The target is a domain of a bacterial lipoprotein. Its binding site is mostly helical, with exposed hydrophobic and aromatic patches bordered by charged side chains.

Target sequence: MRRLSLLFLLPATLSACAGNDVIVQRQSSMEGRLEQVMQAQNSSKSEIAGLSLQIKELKDQVAKHAAAENEARQRSEALQSRVQMLTHRLEQIETPARQSDTIELVNREAGTAGREDSVQAEYMKAFGLFSADNYAAAAEAFNAFIADYPEGEYAANARFWLGECYFNTGRYREAVDSYTKVLDSQPSARRAAEAMLKIGLSWQKLDEPAKSKAALHTVVEKYPESAAASQARQHLNQK

The starting design, a 72-residue minibinder with three helices: MSEEGKEKLSEEQAARMVARFADFAQEIIEQEGDEAKRFRRVASYYASLMGDYEFSEETRARFRRVFLEVFQ

All structures and binding effects here are computed, not measured in a laboratory. Each design is compared with the template, the best design so far.

## Charges on helix 1

What does R20I+D23N do? The binder's Arg20 lies against target Phe127, Phe130 and Ser131 and pairs with Asp133, while its Asp23 pairs with target Arg190 and Arg191. The design scores far below the template, with no reliable binding pose. Neutral replacements cannot form those salt bridges, a likely cost.

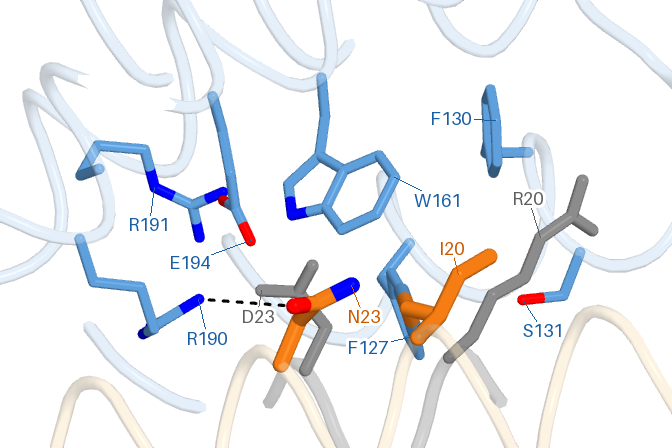
R20I+D23N near target Phe127, Phe130, Arg190 and Arg191, with old side chains gray, new ones orange and target residues blue. These views use one predicted model apiece and draw its polar contacts as dashes; the text goes by what most predictions agree on, which may be fewer bonds.

## Along helix 2

How does F39L+A47R fare? Binder Phe39 rests on target Leu86 and Arg89, and binder Ala47 on Ile103. It scores far lower and cannot be placed confidently. Leucine offers less surface, and arginine may crowd a hydrophobic contact.

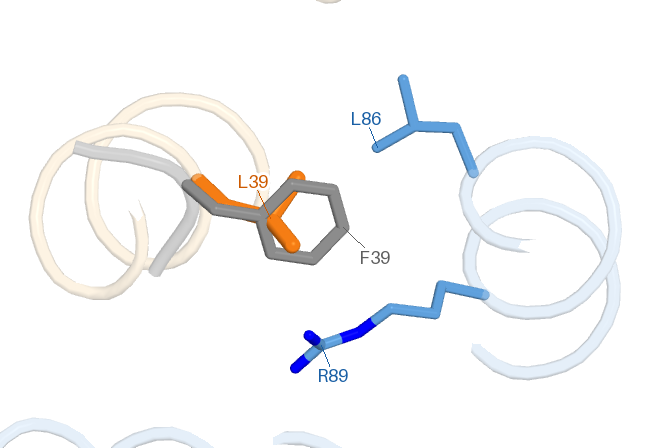
F39L beside target Leu86 and Arg89.

## The loops

What about Q31R+Y53W? The binder's Gln31 touches target Tyr154 and hydrogen-bonds to Asn157, while its Tyr53 grazes Ala132. This falls far below the template. Its pose is uncertain, so contacts cannot explain why.

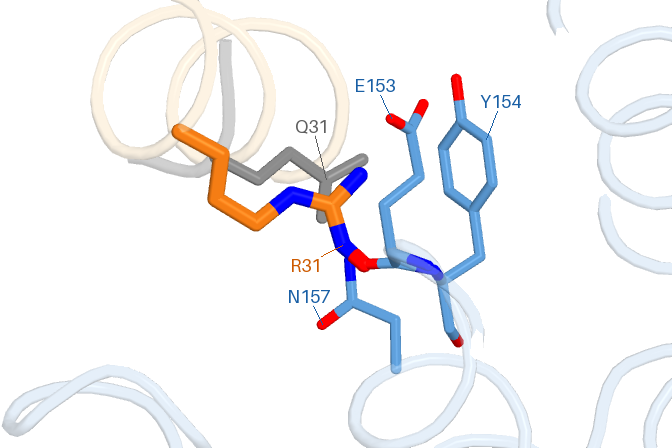
Q31R with target Glu153, Tyr154 and Asn157.

## Positions 16 and 45

Does R16N+Y45L help? Binder Arg16 pairs with target Asp133, and binder Tyr45 covers Met124, Phe127 and Gly128 and hydrogen-bonds to Ser131. The score lands far below the template's, without a dependable pose. Losing the charge, the ring or both could be responsible.

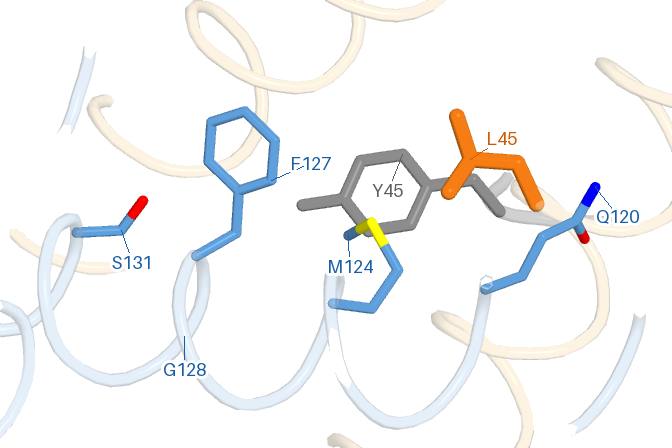
Y45L near target Met124, Phe127, Gly128 and Ser131.

## Smaller side chains

What happens with F24V+M50A? The binder's Phe24 sits against target Tyr123, Met124 and Phe127, while its Met50 only brushes Gln99. The design scores far lower, and its placement is unclear. Valine may be too short to fill the ring's space.

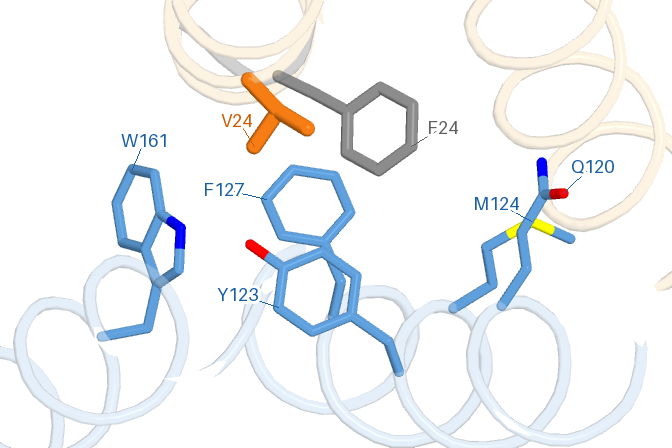
F24V facing target Tyr123, Met124 and Phe127.

## An arginine and a hydroxyl

How does Q31R+Y45F compare? It replaces the binder's hydrogen-bonding groups for target Asn157 and Ser131. It scores far below the template.

Binder Arg31 gains a salt bridge to target Glu153 but loses Asn157. Binder Phe45 keeps Met124 and Phe127 but loses Gly128 and Ser131, and binder Ile28 leaves Tyr154. The new charge pair apparently cannot offset these losses.

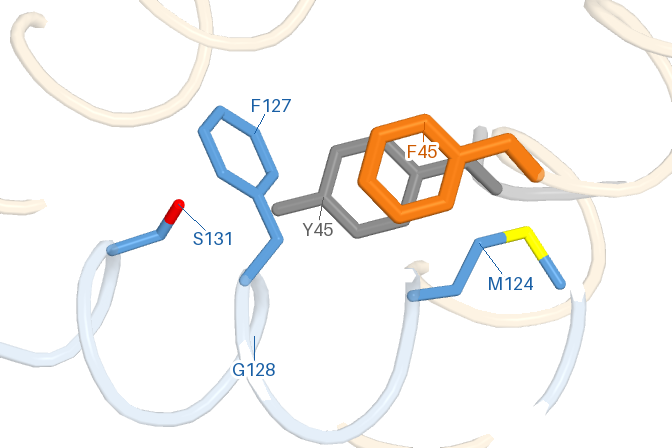
Y45F with target Met124, Phe127, Gly128 and Ser131.

## Trading rings and charges

Where does R16F+Y46K land? Binder Arg16 pairs with target Asp133, while binder Tyr46 lies on Ile93 and Glu94, hydrogen-bonding to the latter. It comes in far below the template, with no trustworthy pose. Lysine could pair with the glutamate, but probably covers the isoleucine poorly.

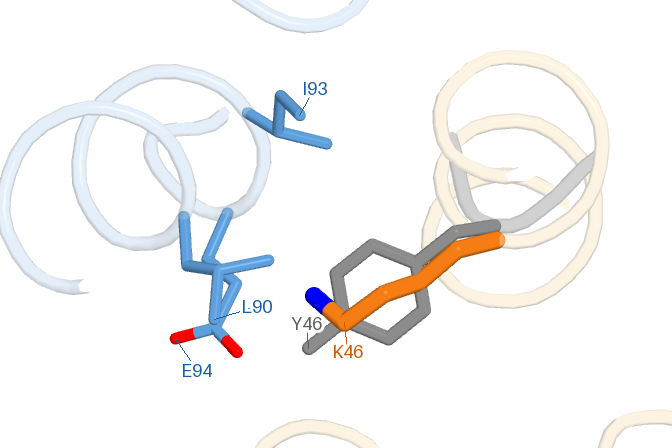
Y46K, overlaid on the template's pose, near target Leu90, Ile93 and Glu94.

## Early in helix 1

And Q13N+R16F? The binder's Gln13 skims target Asp133, the partner of its Arg16. This design scores far lower and has no settled pose. Since Gln13 makes so little contact, the missing arginine is the likelier cause.

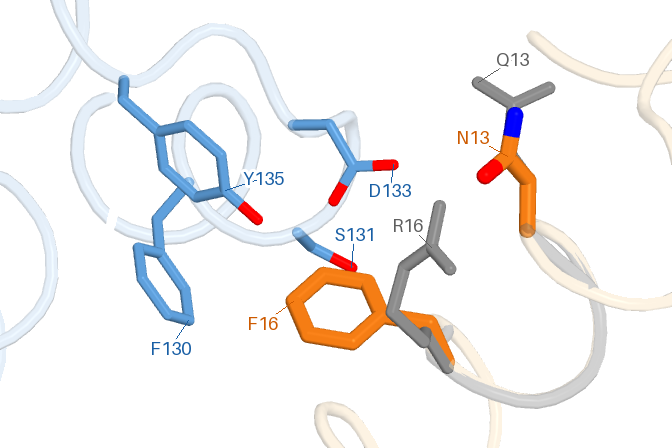
Q13N+R16F, overlaid on the template's pose, near target Ser131, Asp133 and Tyr135.

## Proline and methionine

What comes of A47P+L68M? Binder Ala47 touches target Ile103, and binder Leu68 touches Leu86. The result is far below the template, with the placement unresolved. Proline lacks a backbone NH and may disrupt helix 2, masking any effect of methionine.

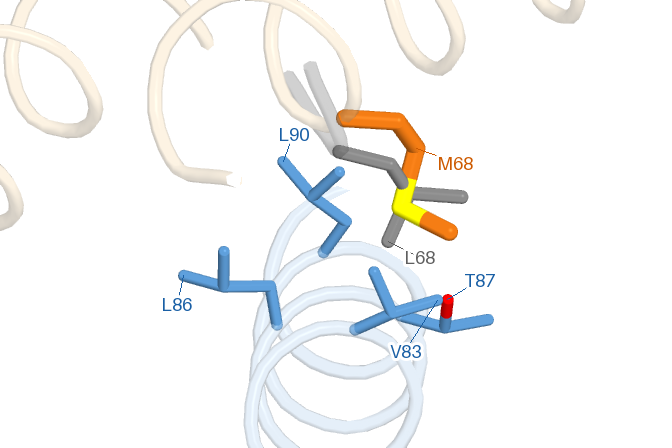
L68M near target Val83, Leu86, Thr87 and Leu90.

## A larger ring

How does R16M+F24W do? It changes the binder's salt bridge to target Asp133 and its ring against Tyr123, Met124 and Phe127. It scores far beneath the template, lacking a credible pose. Methionine has no charge to offer, and tryptophan may be too bulky.

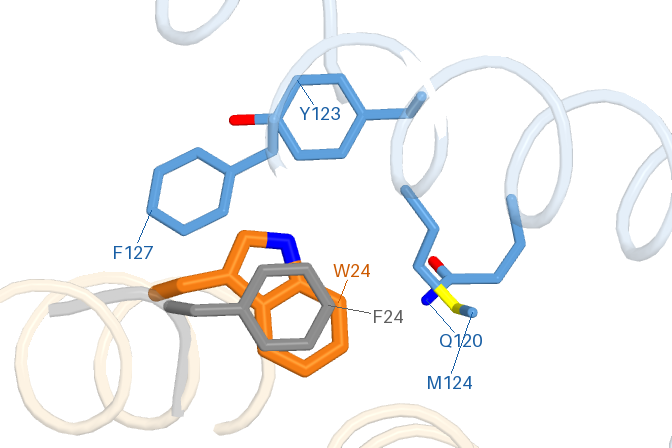
F24W, overlaid on the template's pose, beside target Tyr123, Met124 and Phe127.

## Positions 43 and 67

Does A43S+F67L make a difference? The binder's Ala43 lightly touches target Ile93, and its Phe67 leans on Leu90. The design scores far lower, and no pose is convincing. Both mutations reduce hydrophobic surface, which might loosen the interface or the binder's own core.

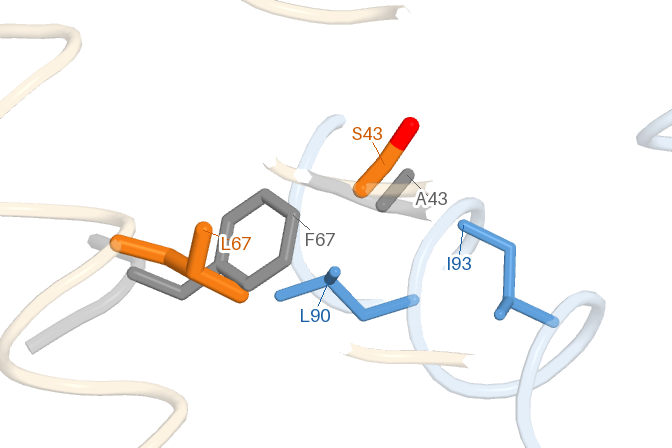
A43S+F67L near target Leu90 and Ile93.

## Same chemistry, different shapes

What does E27D+L68I change? Binder Glu27 hydrogen-bonds to target Tyr123 and Trp161 and pairs with Arg191, while binder Leu68 contacts Leu86. This design scores above the template and replaces it.

The binder's shorter Asp27 keeps those hydrogen bonds and pairs with both Arg190 and Arg191 on the target, although binder Asp23 loses its bridges to them. Binder Ile68 spreads across target Val83, Leu86, Thr87 and Leu90, suggesting that a side chain branched near the backbone fits better. Either mutation could supply the gain.

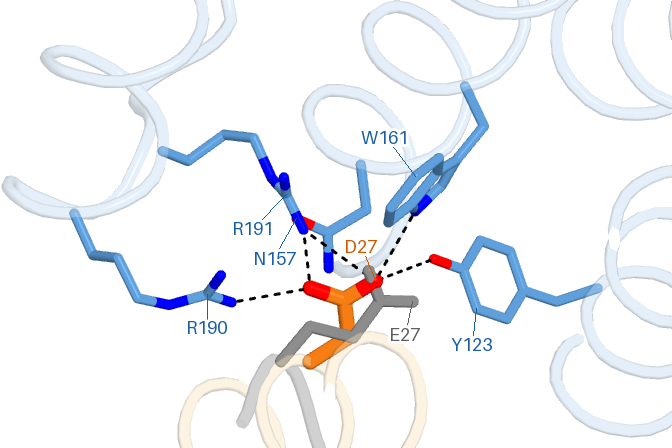
E27D among target Tyr123, Asn157, Trp161, Arg190 and Arg191.

## Two glutamines

What does Q26E+Q72A add? The binder's Gln26 rests on target Arg190, and its Gln72 makes glancing contact around Leu79 and Arg82. It scores about level with the template, which stays. Binder Glu26 forms a salt bridge to target Arg190, perhaps adding little because other acids already serve that arginine.

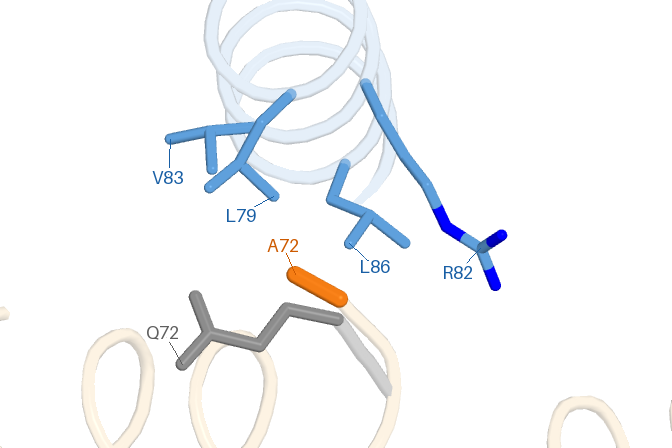
Q72A near target Leu79, Arg82, Val83 and Leu86.

## Revisiting position 68

How does M50A+I68L turn out? Binder Met50 has no consistent target contact, whereas binder Ile68 spans the patch from Val83 to Leu90. The score drops far below the template's. The restored leucine touches only target Val83, which supports a role for isoleucine's shape, though losing methionine could also affect the binder's fold.

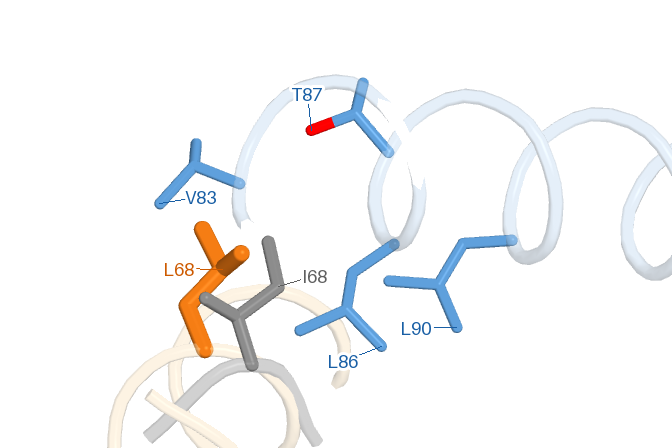
I68L against target Val83, Leu86, Thr87 and Leu90.

## Aliphatic for aromatic

What follows from F24M+Y45L? The binder's Phe24 and Tyr45 both press on target Met124 and Phe127. The design scores far lower, with no reliable placement. Flexible aliphatic chains probably cover this shared patch less well than flat rings.

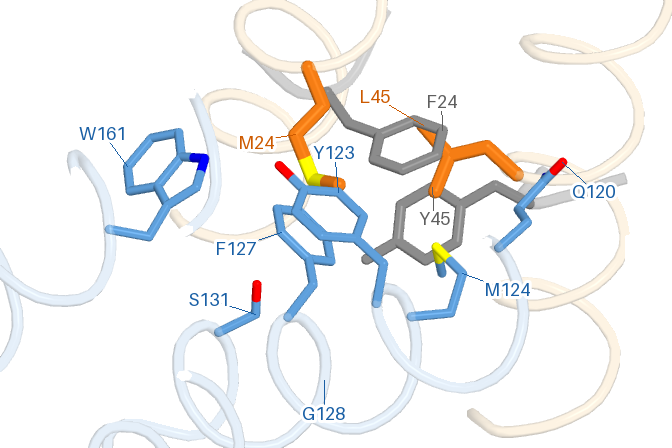
F24M+Y45L around target Tyr123, Met124, Phe127 and Gly128.

## Along helix 3

Does R64L+F71Y shift things? Binder Arg64 lies on target Leu90 and pairs with Glu94, while binder Phe71 touches Leu86 and hydrogen-bonds to Arg82 through a backbone contact. It scores far below the template.

The binder's Leu64 hardly reaches the target, its Tyr71 keeps the hydrogen bond but leaves Leu86, and its Ile68 loses Thr87 and Leu90. Helix 3 seems to sit less snugly.

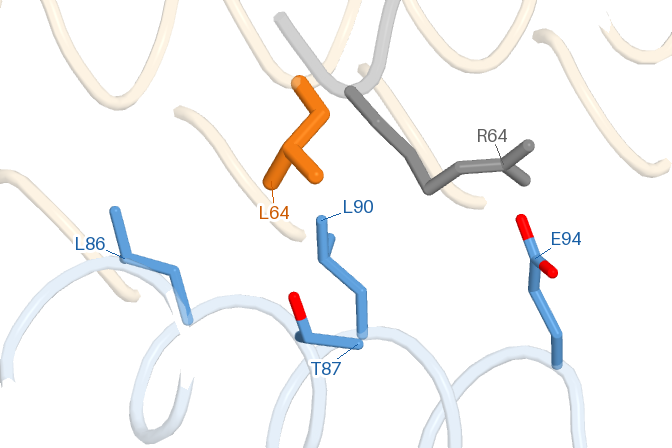
R64L near target Leu86, Thr87, Leu90 and Glu94.

## Two acids

What is the effect of D23E+E32Q? In this template, binder Asp23 touches target Trp161 without any salt bridge, and binder Glu32 sits near the like-charged Glu153. The design scores above the template and takes its place.

The binder's longer Glu23 reaches target Arg190, despite lying close to Glu194. Its neutral Gln32 grazes target Glu153, which now pairs with binder Arg41. Added reach and reduced repulsion are both plausible reasons.

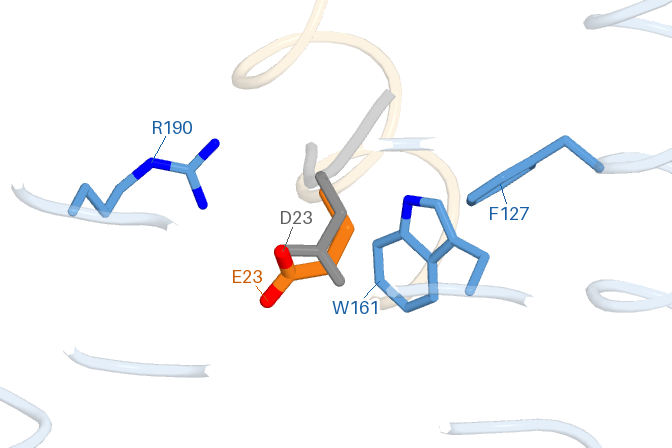
D23E with target Phe127, Trp161 and Arg190.

## What the target wants

The best design carries D23E+E27D+E32Q+L68I. It scores above the starting design and has a confidently predicted interface.

Final sequence: MSEEGKEKLSEEQAARMVARFAEFAQDIIEQQGDEAKRFRRVASYYASLMGDYEFSEETRARFRRVFIEVFQ

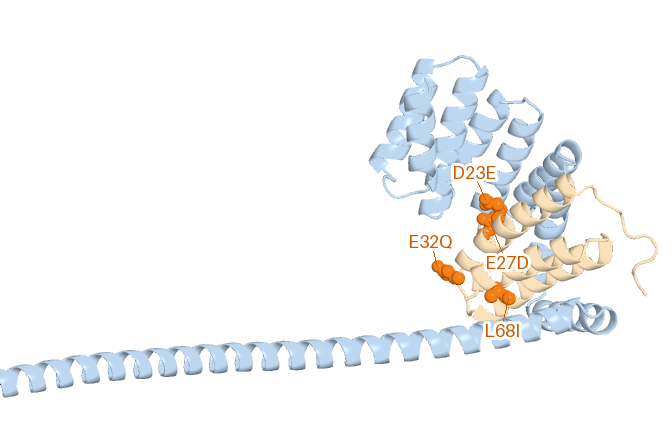
The final complex, with the target pale blue, the binder pale orange and the mutated side chains as orange spheres.

Mutations came in pairs, so individual preferences remain inferences. The predictions favor keeping binder Phe24 and Tyr45 over target Met124 and Phe127. On the target's stretch from Val83 to Glu94, they favor binder Phe39, Tyr46, Phe67 and Phe71, together with branched Ile68. A small Ala47 on the binder appears to suit target Ile103.

Around this packing, they favor complementary charges of suitable length. The binder's Arg16 and Arg20 meet target Asp133, and its Arg64 meets Glu94. Its Glu23, Asp27 and Glu30 meet target Arg190, with Asp27 also reaching Arg191. Near target Glu153, glutamines at binder positions 31 and 32 appear suitable.

The predictions argue against replacing the interface rings, removing those binder arginines, or putting arginine or proline at binder position 47. An extra salt bridge is no guarantee of better predicted binding, as the designs with binder Glu26 and Arg31 show.